User: The target is a HEAT repeat domain-containing protein from Gammaproteobacteria.

Target sequence: MAQEQEQTATISGKKYTVTGLLKVKDEYIRLEAVDKCFALRELVNDPSVLVRMAVARKGVGHSSLVRDLNWRVRATVAKYSTDEHILNTLIQDEHEFVRFVLVKRRHALEYFQQDSDAEISAIAKWNLNQKEVPESTSACPTP

Starting minibinder: MKTLLEQAIETLIDKLKSVMAGESTVREVFEEVLDKHDLLPNDAAEKLEKLQLEVQEIVEKINQ

Expert: All structures and binding changes here are computed predictions, not experimental observations.

User: The binder's loop residue Asp38 forms a salt bridge with target Arg57. True or false: Asp38Pro would boost affinity.

Expert: True, predicted affinity rises sharply, and this becomes the working design. Proline only grazes target Leu50, Arg57 and Arg72, and binder Leu39 loses its backbone hydrogen bond to target Tyr28. However, binder Phe30 and Glu46 gain contacts with target Trp71, so a stiffer loop may seat the neighboring helices better.

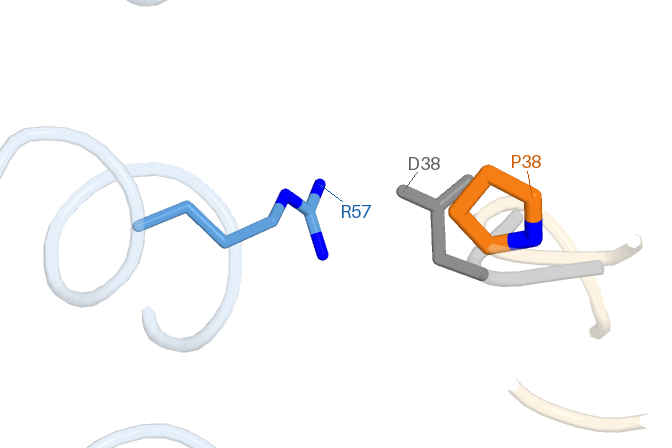
Asp38Pro beside target Arg57, with the old side chain gray, the new one orange and target residues blue. The close-ups each come from a single predicted structure, whose polar contacts are dashed; a bond that most other predictions lack is treated as absent in the text.

User: Binder His37, in the same loop, has no stable target contact. Does His37Tyr reduce affinity?

Expert: No, predicted affinity increases, and the replacement is kept. Tyrosine only brushes target Arg72, too little to explain the gain.

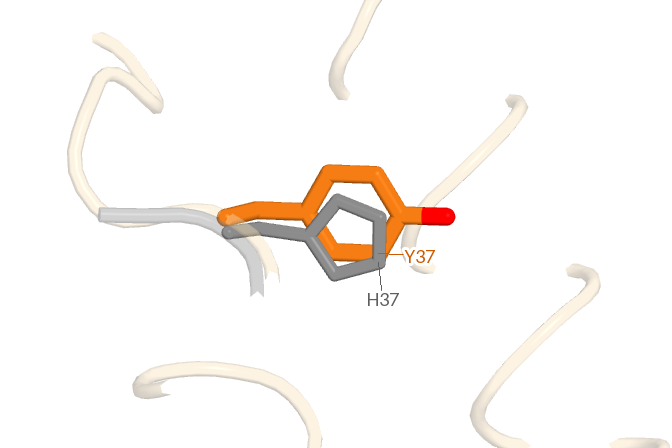
His37Tyr, with no target residue close enough to be drawn.

User: Glu31, on the binder's second helix, rests against target Phe97 and Phe100. Is Glu31Met expected to increase affinity?

Expert: No, a large decrease is expected. Methionine touches both rings, but binder Phe30 and Glu46 lose hold of target Trp71. That shift may outweigh any benefit from a more hydrophobic side chain.

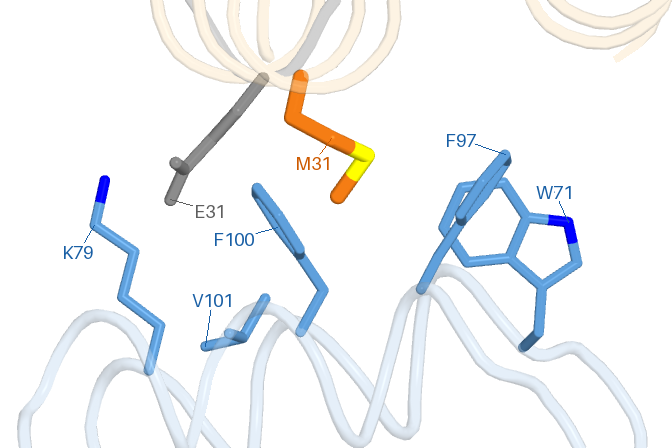
Glu31Met with target Trp71, Phe97 and Phe100.

User: Binder Arg27 lies against target Phe97 and Phe100 and forms salt bridges with Asp117 and Glu119. How does Arg27Tyr compare with the working design?

Expert: It is predicted to underperform by a wide margin. Tyrosine touches target Glu96, Phe100 and Glu119 and hydrogen-bonds to Asp117, but both salt bridges disappear. This acidic patch probably needs a positive partner.

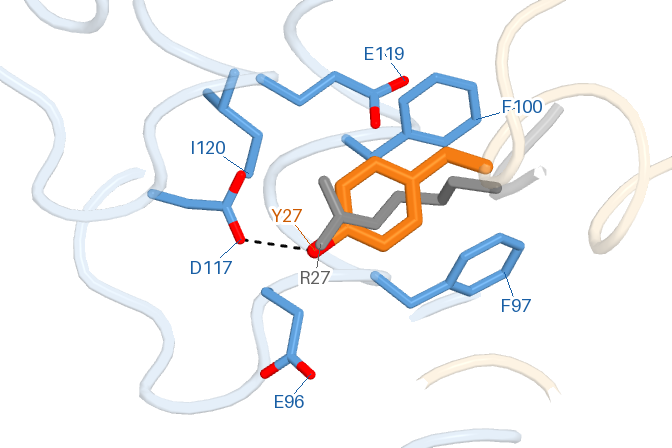
Arg27Tyr among target Glu96, Phe97, Phe100, Asp117 and Glu119.

User: Binder Phe30 nestles against target Trp71 and Phe97. Is the Phe30Met variant a better binder than the working design?

Expert: No, it is modelled as a much poorer one. Methionine scarcely reaches target Phe97, and binder Leu34 and Glu46 also part from target Trp71. A flat, rigid ring seems to support this aromatic cluster better than a flexible chain.

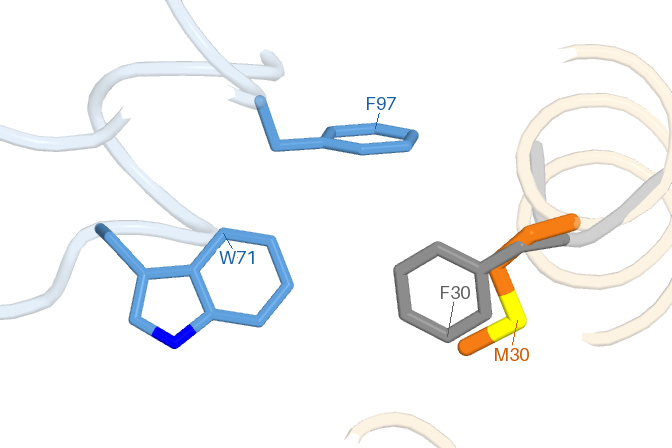
Phe30Met beside target Trp71 and Phe97.

User: Ala45, on the binder's third helix, sits against target Arg72. After Ala45Glu, does the binder attach better?

Expert: No, it is predicted to attach far less well. The variant has no reliable placement on the target, so its contacts are unknown. Glutamate could attract arginine, but it may be too large for this spot.

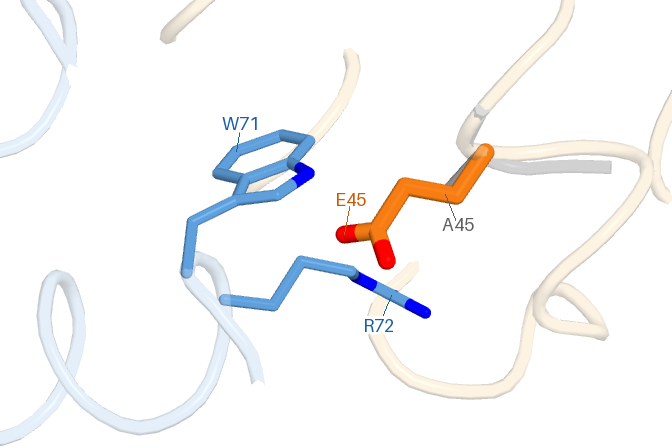
Ala45Glu laid onto the earlier design's pose, with target Trp71 and Arg72.

User: Binder Asp35 forms a salt bridge with target Lys79. True or false: Asp35Gln would boost affinity.

Expert: False; computed affinity drops steeply. Neutral glutamine makes only glancing contact with target Lys79, and binder Glu46 stops packing against target Trp71. Losing the charge pair is the likely cost.

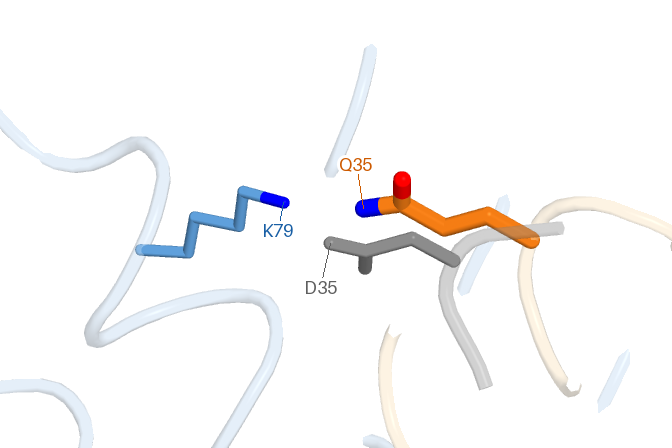
Asp35Gln beside target Lys79.

User: The binder's loop residue Thr25 touches target Glu119 and hydrogen-bonds to it. Does Thr25Ser reduce affinity?

Expert: No, predicted affinity seems steady, and the working design keeps threonine. Serine preserves the hydrogen bond, suggesting that the hydroxyl matters more than the methyl group.

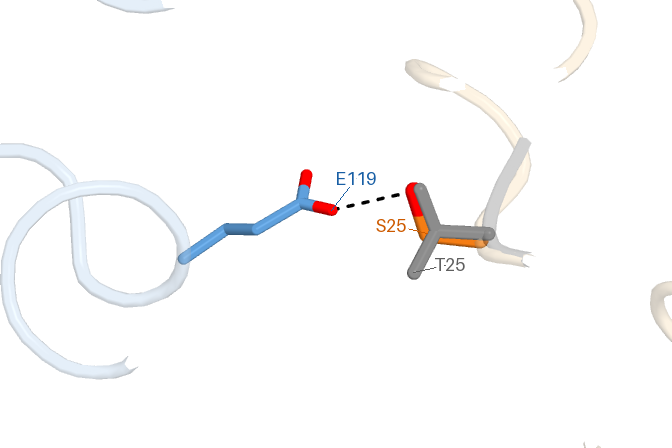
Thr25Ser beside target Glu119.

User: Binder Tyr37 brushes target Arg72, and the backbone of binder Leu40 hydrogen-bonds to that arginine. Are Tyr37Trp and Leu40Asp together expected to increase affinity?

Expert: No, a large decrease is expected. No dependable bound arrangement emerges. Extra bulk or a new charge might distort the loop, but neither replacement can be singled out.

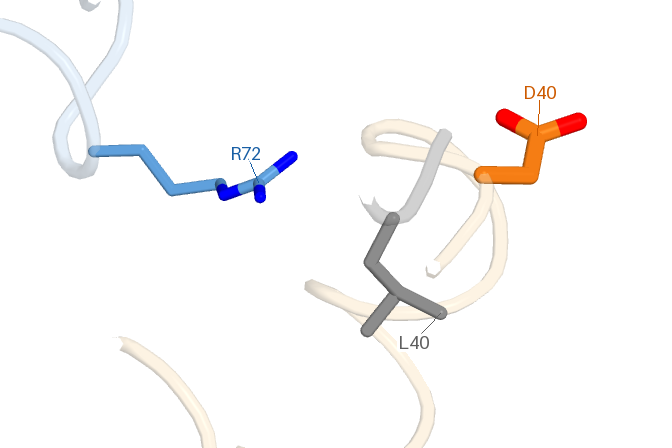
Leu40Asp laid onto the earlier design's pose, with target Arg72.

User: Binder Asn42, on the third helix, touches target Val49 and hydrogen-bonds to Asn70. How does Asn42His compare with the working design?

Expert: It probably underperforms, according to the prediction. Histidine keeps the bond to target Asn70 but leans on Arg72 instead of Val49, while binder Glu46 loses its packing against target Trp71. The bulkier ring may fit less neatly.

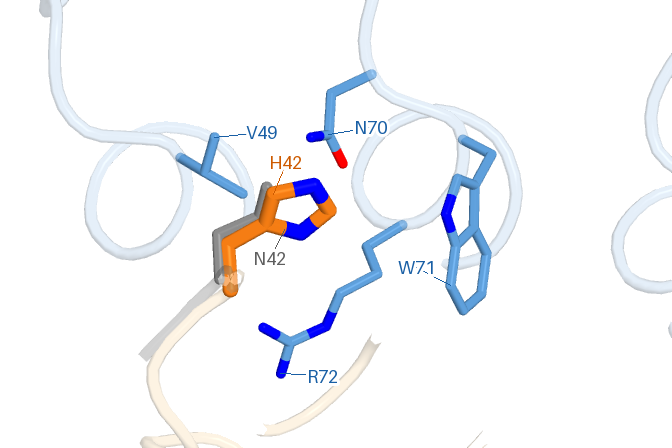
Asn42His among target Val49, Asn70, Trp71 and Arg72.

User: Binder Arg27 pairs with target Asp117 and Glu119, while binder Leu34 contacts target Trp71 and Phe97. Is the variant with Arg27Val and Leu34Glu a better binder?

Expert: No, it is predicted to be far poorer, and its position on the target is uncertain. Removing a positive charge near acids and adding a negative one beside aromatic rings could both hurt.

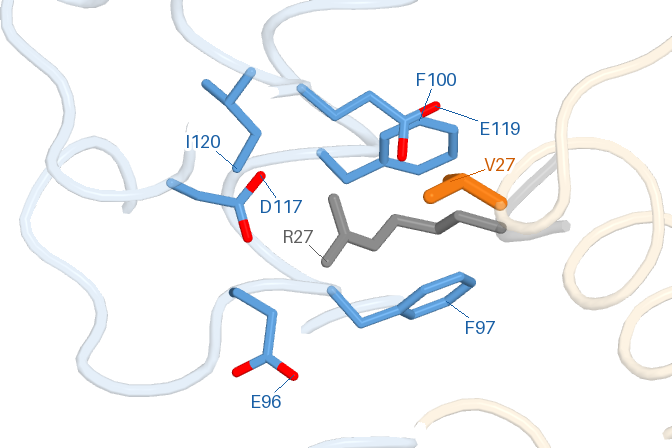
Arg27Val laid onto the earlier design's pose, with target Phe97, Phe100, Asp117 and Glu119.

User: Ser18, on the binder's first helix, has no lasting target contact. Binder Glu49 touches target Trp71, hydrogen-bonds to His95 and sits near the like-charged Glu96. After Ser18Tyr and Glu49Tyr, does the binder attach better?

Expert: Yes, it is predicted to attach better, and both replacements join the working design. Binder Tyr49 lies against target Trp71, His95 and Glu96 and hydrogen-bonds to Glu96, plausibly relieving repulsion. Binder Tyr18 still makes no stable contact, though its contribution cannot be separated out.

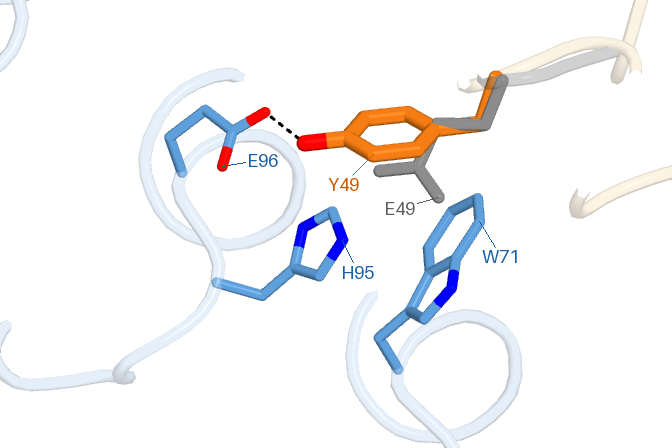
Glu49Tyr with target Trp71, His95 and Glu96.

User: Binder Glu28 touches target Phe100 and forms a salt bridge with Lys104, close to the like-charged Glu119. Binder Glu31 contacts target Phe97 and Phe100. True or false: Glu28Tyr with Glu31Ile would boost affinity.

Expert: False; predicted affinity falls a long way. Tyrosine contacts target Phe100, Lys104 and Ile123, and isoleucine touches both phenylalanines. Removing both acids may leave target Lys104 without a charged partner.

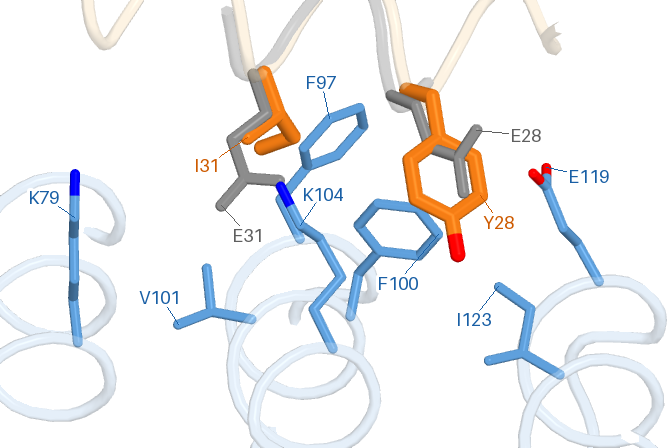
Glu28Tyr and Glu31Ile with target Phe97, Phe100, Lys104 and Ile123.

User: Does Glu28Gln alone, which also replaces the binder acid paired with target Lys104, reduce affinity?

Expert: No, computed affinity seems steady, so glutamate stays. Glutamine still touches target Phe100, and binder Glu31 takes over the salt bridge to target Lys104, which probably compensates.

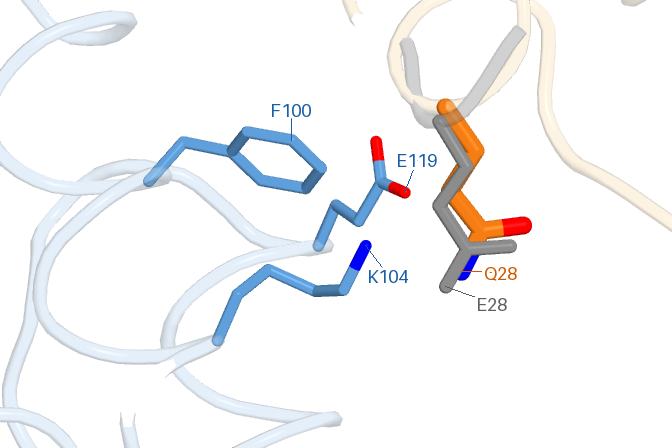
Glu28Gln with target Phe100, Lys104 and Glu119.

User: Binder Pro38 skims target Leu50, Met53, Arg57 and Arg72, and binder Asn42 contacts target Val49 and Asn70. Are Pro38Glu and Asn42Asp together expected to increase affinity?

Expert: No change is expected, and neither is kept. Binder Glu38 forms a salt bridge with target Arg57, while binder Asp42 retains the old contacts and adds a bridge to target Arg72. These charge pairs may offset the loss of proline's stiffness.

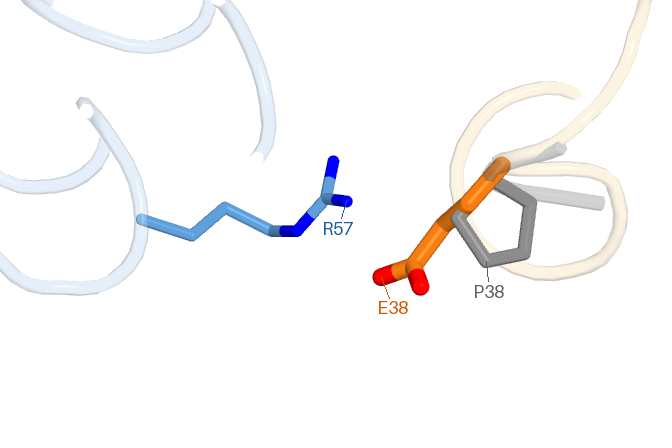
Pro38Glu beside target Arg57.

User: Binder Glu31 meets the two target phenylalanines, and binder Asn42 meets target Val49 and Asn70. How does Glu31Met plus Asn42Asp compare with the working design?

Expert: It probably matches it in predicted affinity, and is not carried forward. Methionine contacts target Phe97, Phe100 and Lys104, and aspartate again pairs with target Arg72. That bridge might offset methionine's earlier penalty, but the working design has also gained two tyrosines since then.

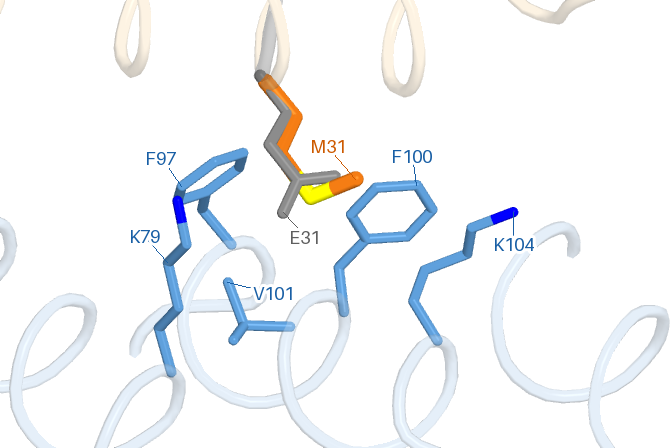
Glu31Met with target Phe97, Phe100 and Lys104.

User: Binder Tyr49 rests on target Trp71, His95 and Glu96, hydrogen-bonding to the last. Is the Tyr49Phe variant a better binder?

Expert: No, the two are modelled as on par, and tyrosine stays. Phenylalanine touches the same three residues without the hydrogen bond, so the ring seems to matter more than the hydroxyl.

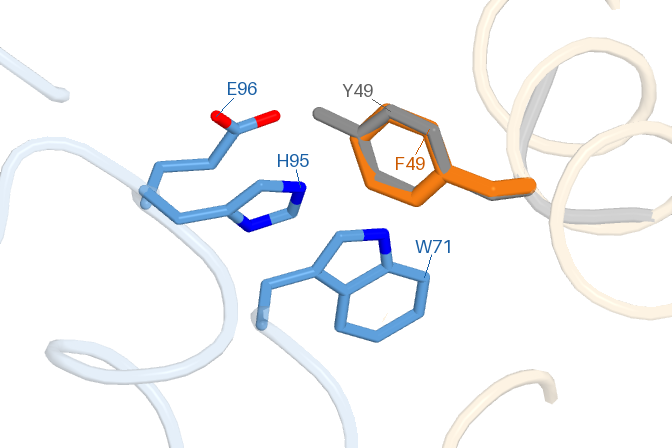
Tyr49Phe with target Trp71, His95 and Glu96.

User: Binder Glu31 still sits against target Phe97 and Phe100. After Glu31Ile alone, does the binder attach better?

Expert: No, it is predicted to attach less well. Isoleucine contacts only target Phe97, which binder Arg27 no longer touches. A branched, uncharged side chain may suit this lysine-bordered patch less well than glutamate.

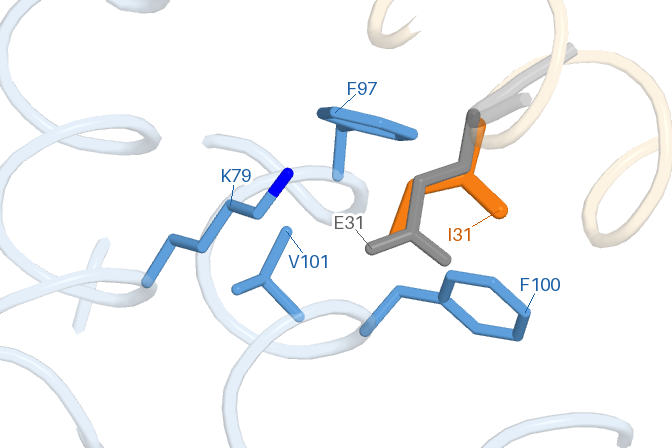
Glu31Ile with target Lys79, Phe97, Phe100 and Val101.

User: Which design comes out best overall?

Expert: The one carrying Ser18Tyr, His37Tyr, Asp38Pro and Glu49Tyr. It is predicted to bind far better than the start, with a confidently modelled interface.

Its sequence: MKTLLEQAIETLIDKLKYVMAGESTVREVFEEVLDKYPLLPNDAAEKLYKLQLEVQEIVEKINQ

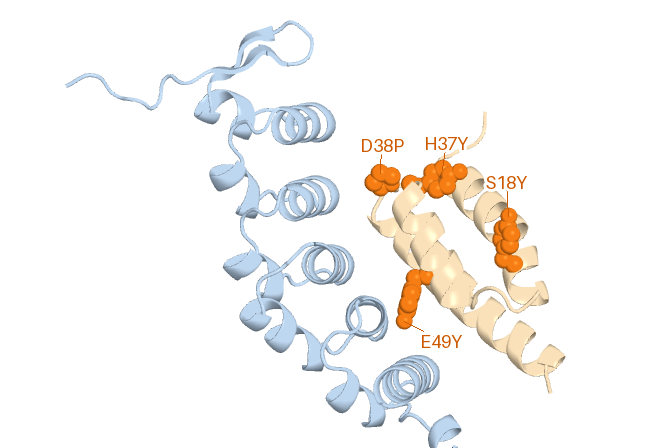
The whole final complex, with the target pale blue, the binder pale orange and side chains that differ from the start as orange spheres.

User: What does this target want from a binder?

Expert: The predictions favor hydrophobic cover for target Trp71 and Phe97 from binder Phe30 and Leu34. Binder Glu46 also engages that tryptophan, as does position 49, where tyrosine and phenylalanine serve about equally.

Around this core, they favor complementary charges: binder Arg27 for target Asp117 and Glu119, binder Asp35 for target Lys79, and an acid at binder position 28 or 31 for target Lys104. Elsewhere in the binder, they support a small hydroxyl side chain at 25, tyrosine at 37, proline at 38, asparagine at 42 and alanine at 45, although acids at 38 and 42 together do about as well.

They disfavor removing the binder's charge at 27 or 35, losing the ring at 30, placing histidine at 42 or glutamate at 45, and combining tryptophan at 37 with aspartate at 40. Methionine or isoleucine alone at 31 is also predicted to weaken binding, despite the aromatic surface it faces.